User: The target is a cupin domain-containing protein.

Target sequence: MHITRLADAKPFDPPGHRGVGPVRLQGGETAPTEGITVALSHYLPGGQAEMAPQPAETVYVVVAGELVVISEGTEETLRLYDSAHFTAGTLRQVTNRTQLPASILVIRPTGG

Starting nanobody: EVQLVESGGGLVQAGGSLRLSCVASGITGRLYYMAWYRQPPGNERDWVATISNVKTVYADSVKGRFTVSRDNAKNTLYLQMNSLEPEDTATYYCWDYDDEIWGQGTLVTVSS

Computed backbone of the complex, before any changes:
């Protein structure tokens, strides 16, 4: 069992994100995993991840607030515990259109 | 510990070709989930291409002219750029999705 305490979770700076603060929960050098990674991303009001591909199969789970996801010509609002699945290479955009912070878990495989 | 170093940039005439390299050093996340981005002078970084273990996806502006490949034995990602246009002038960066790091960039200048 490996525990990452949130206070020790490493922030990172992915391309095309504005007003978003992601931290690594499991995966990478400080918390190596066999095939699964987990990030926690916090979206400020108006925060956005630009339309860009997911490199691998990816799942989002909303854990606070709500976020608008645009993918494949469809726009959906995800609320607490709603989840979305993306195949590898799928383009998506994410926006917090509310006046409250929002947060998602981002779950994807490592390259392996 | 993991570092990405781009090379192969330079001055080339329109219609020409250039091959960029991105060499990974340090503990290897392997080069399974990688991207090329470019930053034109005075602009933000634009997505160019993403490669995974299952597919490669290209931005519409480079599709058919640019090809991504990798040599995992050499920990090297390549960007073959053909039919270069002045609009391709930019600093080119590689991004590693697993290790969450950028390279330092290599400048490509396409003259008319």

All structures and binding effects discussed here are predictions, not measurements.

What does the nanobody's Tyr33Arg, Asn53Asp double mutant do?

Expert: The modelled interface improves, and this mutant becomes the baseline. In CDR1, Arg33 keeps the tyrosine's packing against target Pro55 and Ala56, but hydrogen-bonds to the backbone of Pro109 instead of Thr110. In CDR2, where Asn53 has no lasting contact, Asp53 meets target Ala56 and forms a backbone-to-backbone hydrogen bond with Pro55. Either mutation could be responsible.

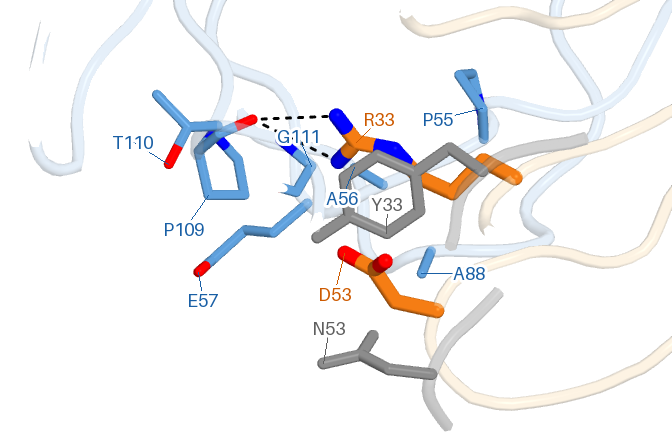
Tyr33Arg and Asn53Asp near target Pro55, Ala56 and Pro109, with old side chains gray, new ones orange and target residues blue. Each close-up shows one of several predicted models, with close polar atoms joined by dashes; a bond that most other predictions lack is treated as absent in the text.

User: What about Tyr32Lys in CDR1?

Expert: It is expected to hurt. Tyr32 rests against target Gly111 and Gly112, whereas lysine offers only a hydrogen bond to the Gly111 backbone. A flat ring probably covers glycines better than a flexible, charged chain.

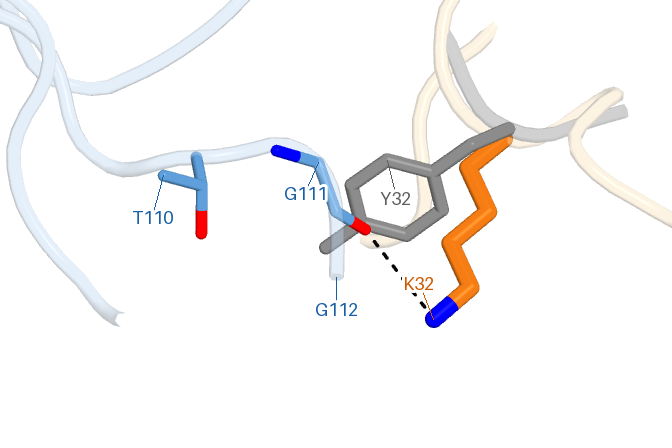
Tyr32Lys with target Thr110, Gly111 and Gly112.

User: And Asp53Leu?

Expert: Predicted affinity is much lower. Leucine loses the hydrogen bond to target Pro55 and the contact with Ala56, merely grazing Gly111. Binder Ser52 also stops packing against the target. Since the lost bond joins backbones, aspartate may act by favoring a suitable loop shape.

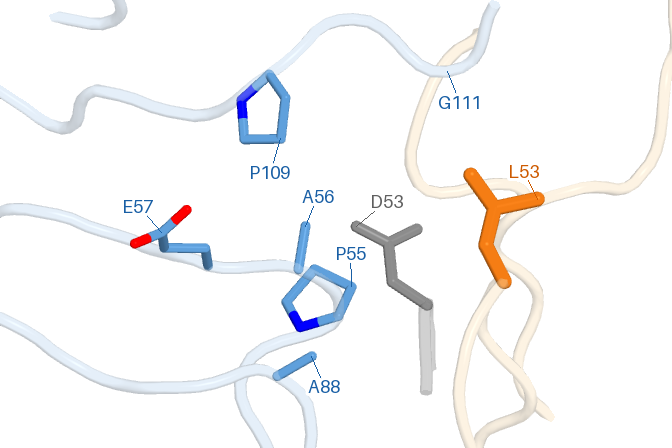
Asp53Leu with target Pro55, Ala56 and Gly111.

User: How does Asp53Ser fare with Tyr97Arg in CDR3?

Expert: The predicted effect is strongly negative. Baseline Asp53 and Tyr97 both touch target Pro55. The mutant cannot be placed reliably, so its contacts are unknown and neither mutation can be singled out.

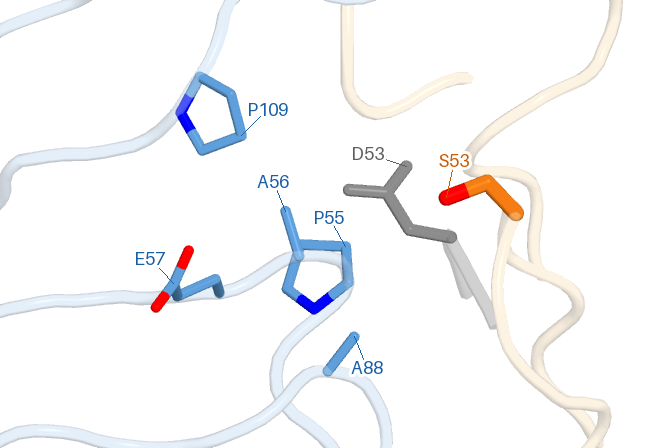
Asp53Ser, overlaid on the baseline's pose, with target Pro55 and Ala56.

User: What about Arg33Ser with Tyr97Gln?

Expert: The modelled interface deteriorates sharply. No dependable binding position emerges. Both original residues lie against target Pro55, and smaller polar replacements plausibly cover its nonpolar ring less well.

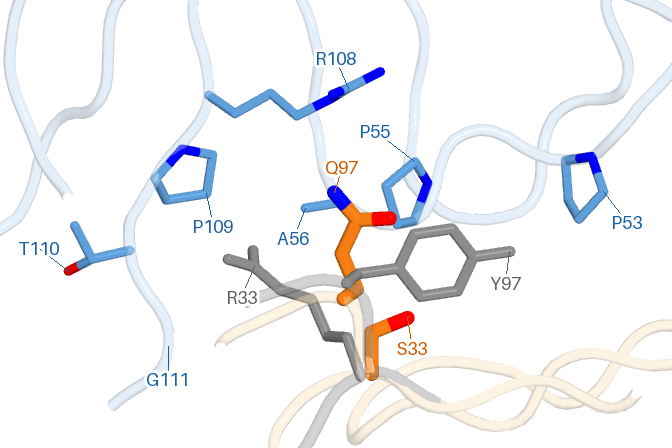
Arg33Ser and Tyr97Gln with target Pro55, Ala56 and Pro109.

User: And Asp53Asn with Tyr97Trp?

Expert: This pair is expected to hurt greatly. It removes a charge and enlarges a ring at binder positions touching target Pro55. Both changes are chemically conservative, but the resulting pose is too uncertain for contacts to explain the loss.

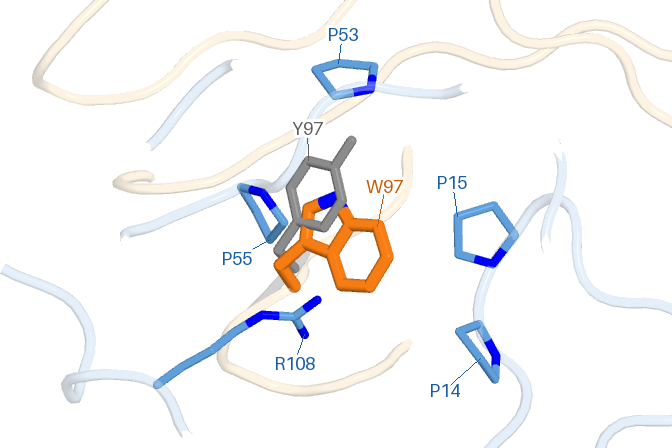
Tyr97Trp with target Pro15, Pro55 and Arg108.

User: What happens with Arg33Val and Tyr97Val?

Expert: Predicted affinity is far lower, with no trustworthy pose. Short, branched valines may fail to reach target Pro55 as arginine and tyrosine do, suggesting that hydrophobicity alone is insufficient.

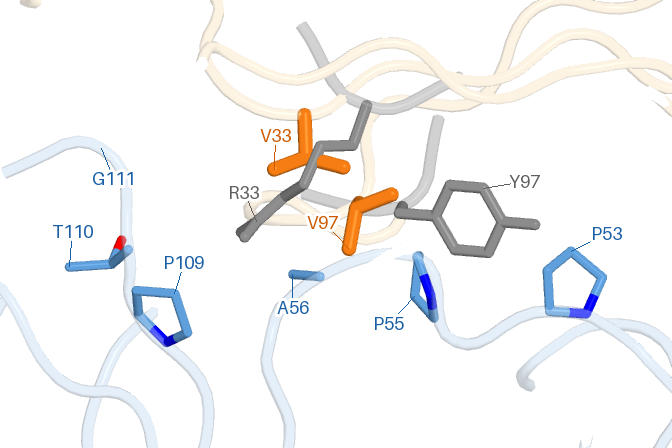
Arg33Val and Tyr97Val with target Pro55, Ala56 and Pro109.

User: What about Val54Tyr in CDR2 with Asp98Tyr in CDR3?

Expert: Together they have a large negative predicted effect. Val54's packing against target Ala88 dwindles to a glancing touch, while binder position 98 trades a faint contact with target Gly111 for one with Gly28. Binder Asp53 also loses its bond to target Pro55, perhaps because added bulk displaces CDR2.

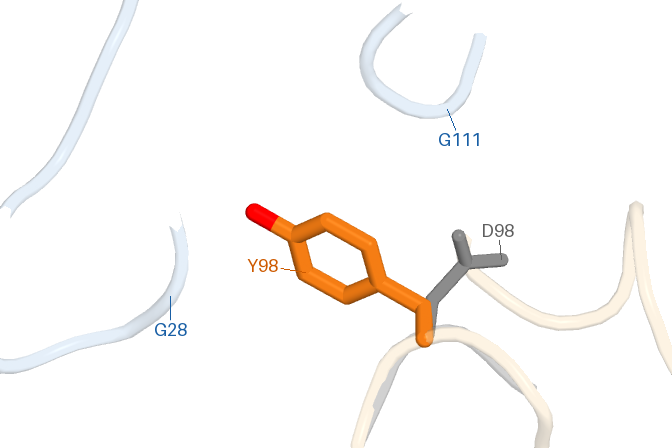
Asp98Tyr with target Gly28 and Gly111.

User: And Asp53Val with Glu100Gln in CDR3?

Expert: The modelled interface deteriorates severely. Valine loses the aspartate's hold on target Pro55 and Ala56. Glutamine stays against target Phe12 but, being neutral, gives up the salt bridge to Arg24. Either loss could contribute.

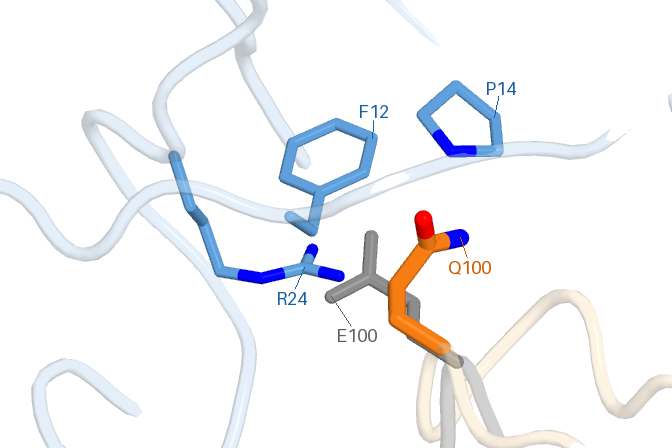
Glu100Gln with target Phe12 and Arg24.

User: What does Glu100Tyr do alone?

Expert: Predicted affinity is about unchanged, so the baseline keeps Glu100. Tyrosine retains the contact with target Phe12 and lies against Arg24 in place of the salt bridge. That bridge seems dispensable, or the new packing compensates.

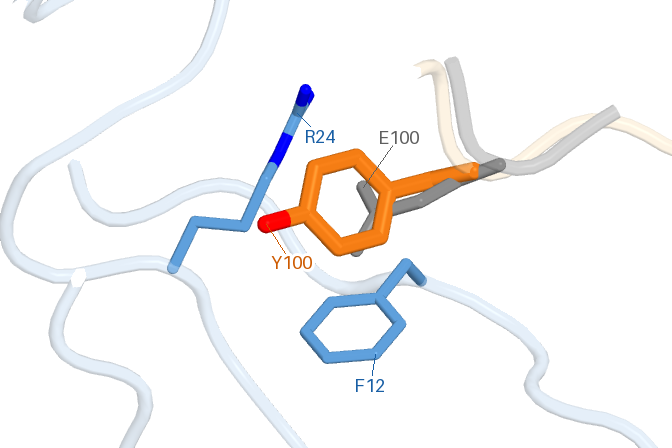
Glu100Tyr with target Phe12 and Arg24.

User: How about Arg33Pro with Asp53Tyr?

Expert: They are expected to hurt badly. Proline still touches target Pro55 but cannot donate the arginine's hydrogen bond to Pro109. Tyrosine only brushes target Gly111, and both positions lose Ala56. A rigid proline and a bulky ring may also distort the loops.

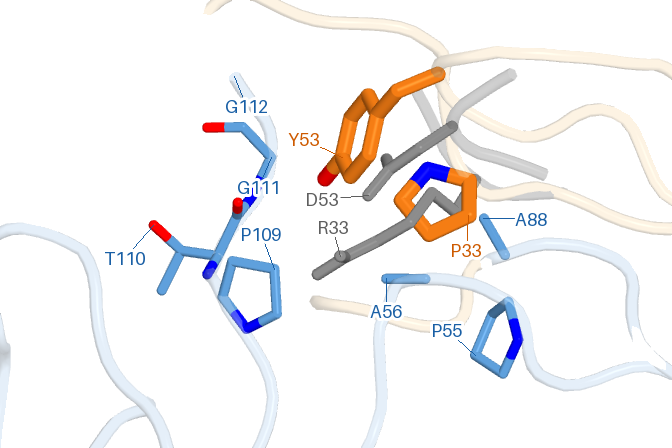
Arg33Pro and Asp53Tyr with target Pro55, Ala56, Pro109 and Gly111.

User: What about Thr50Trp in CDR2?

Expert: Predicted affinity is much higher, making this the new baseline. Threonine contacts only target Pro53. Tryptophan spans Pro53, Pro55, Ala88 and Gly89 and hydrogen-bonds to the Pro55 backbone. Its broad ring probably suits this patch of prolines and small residues.

The pose also shifts. Framework Trp47 gains contact with target Ala52 and a bond to the Met51 backbone, while binder Arg33 lets go of target Pro55 and Pro109.

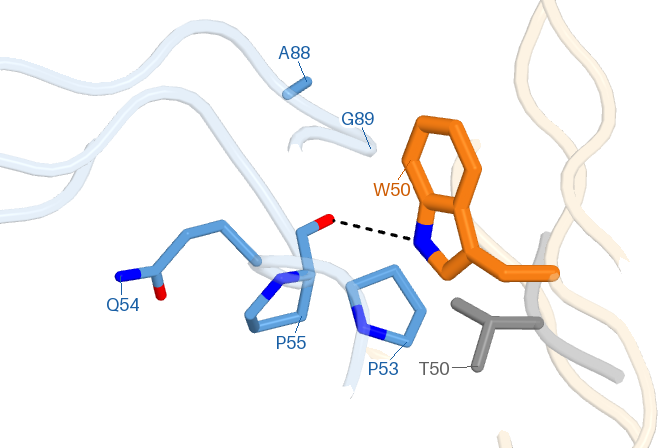
Thr50Trp with target Pro53, Pro55, Ala88 and Gly89.

User: And Trp50Thr with Asp98Glu?

Expert: The predicted effect is heavily negative. Threonine retains only target Pro53, the pose shifts, and binder Trp47 loses target Met51 and Ala52. Binder Glu98 contacts target Gly111 just as the aspartate does, so removing tryptophan is the likelier cause.

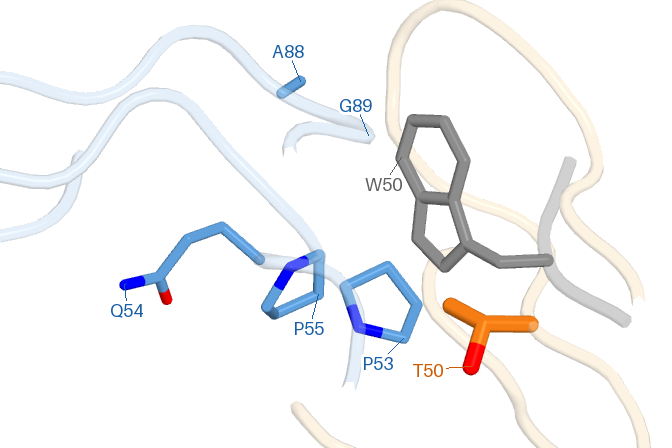
Trp50Thr with target Pro53, Pro55, Ala88 and Gly89.

User: What happens with Ser52Gly in CDR2 and Glu100Asp?

Expert: The pair is expected to help, and both join the baseline. The contacts do not explain why. Neither serine nor glycine at binder position 52 steadily touches the target in this pose, and the shorter Asp100 loses the salt bridge to target Arg24.

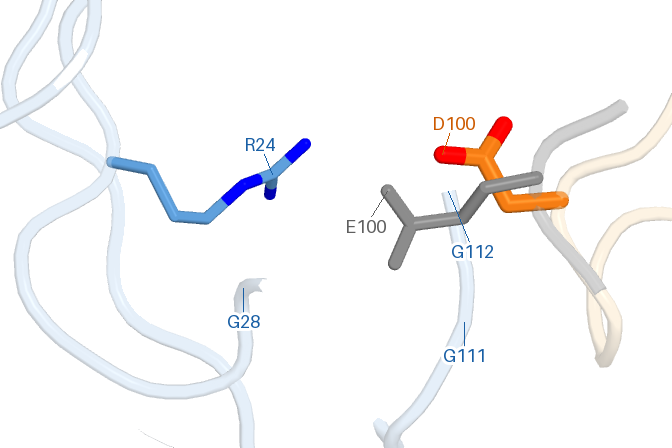
Glu100Asp with target Arg24 and Gly28.

User: How about Arg33Lys with Tyr97Ile?

Expert: The modelled interface deteriorates greatly. Baseline Tyr97 now lies against target Pro55, Ala56 and Arg108 and hydrogen-bonds to the Pro109 backbone. Isoleucine, lacking the ring and hydroxyl, keeps only Pro55. Lysine also loses the arginine's contact with target Ala56, so both mutations may matter.

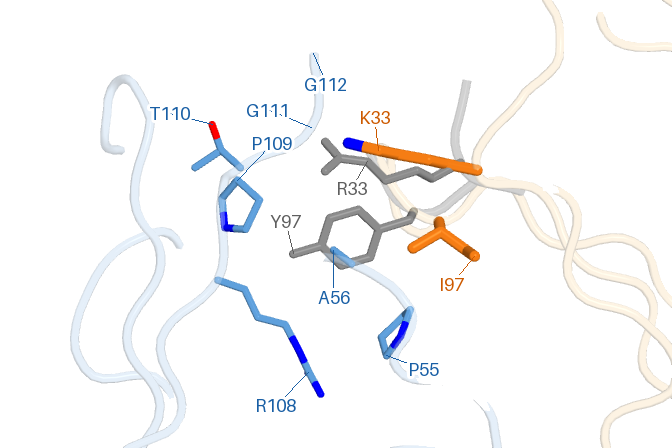
Tyr97Ile and Arg33Lys with target Pro55, Ala56, Arg108 and Pro109.

User: And Arg33Tyr with Trp50Thr?

Expert: Restoring these starting residues gives far lower predicted affinity. The mutant has no reliable placement. Losing tryptophan's coverage of target Pro53 and Pro55 probably contributes, though Arg33Tyr may too.

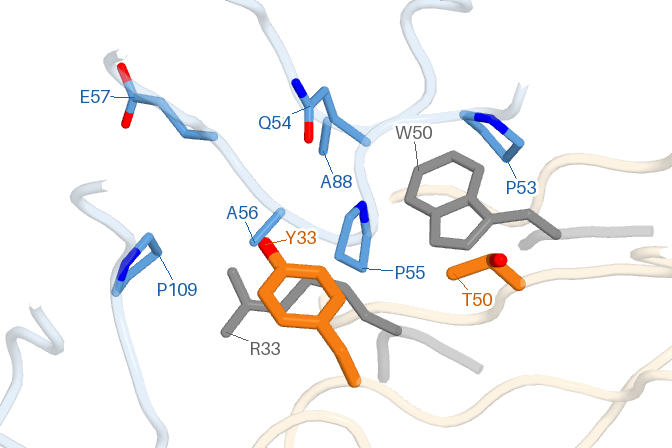
Arg33Tyr and Trp50Thr with target Pro53, Pro55, Ala56 and Ala88.

User: What does Asp98His do?

Expert: Its predicted effect is negative, so Asp98 stays. Aspartate only skims target Thr110 and Gly111, while histidine settles against Gly111, so the contacts do not explain the decline. Losing the negative charge might matter.

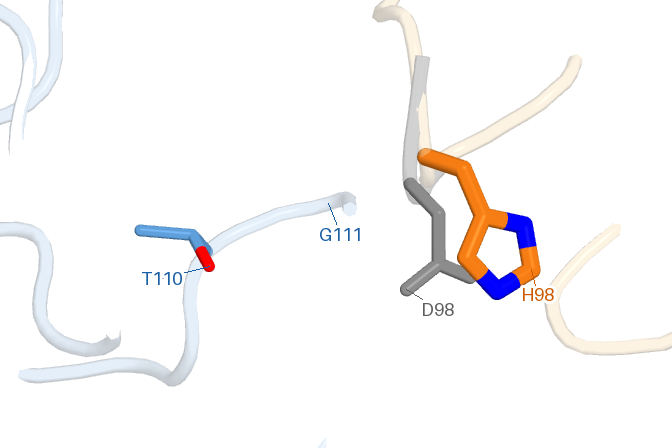
Asp98His with target Thr110 and Gly111.

User: Which design is best overall?

Expert: The one carrying Tyr33Arg, Thr50Trp, Ser52Gly, Asn53Asp and Glu100Asp. Its interface is confidently modelled, and its predicted affinity is far higher than the starting nanobody's.

Final sequence: EVQLVESGGGLVQAGGSLRLSCVASGITGRLYRMAWYRQPPGNERDWVAWIGDVKTVYADSVKGRFTVSRDNAKNTLYLQMNSLEPEDTATYYCWDYDDDIWGQGTLVTVSS

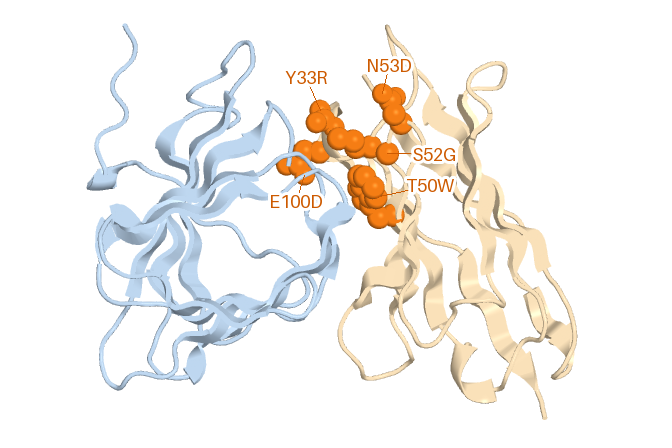
The final complex, with the target pale blue, the binder pale orange and side chains that differ from the start as orange spheres.

User: What does this target want from a binder?

Expert: The predictions favor aromatic side chains against its prolines, supported by hydrogen bonds to its backbone. The clearest case is binder Trp50, covering target Pro53, Pro55, Ala88 and Gly89. Binder Tyr97 also covers target Pro55 and bonds to Pro109. Among unmutated binder positions, Trp47 and Val57 meet target Pro53 and Leu91, Trp95 meets target Pro55, and Tyr37 and Trp102 meet target Pro15.

The predictions also favor keeping the binder's Tyr32, Arg33, Asp53 and Asp98, along with the Gly52 and Asp100 pair. A salt bridge to target Arg24 appears optional. Arg33 and Tyr97 change only in double mutants, so their individual importance is less certain, and the evidence for Tyr32 and Asp53 predates the shift in pose.

On the binder, the predictions argue against shrinking position 50 to threonine, putting hydrophobic or bulky residues at 53, and placing lysine at 32 or histidine at 98. They also discourage replacing Tyr97, even with another aromatic residue.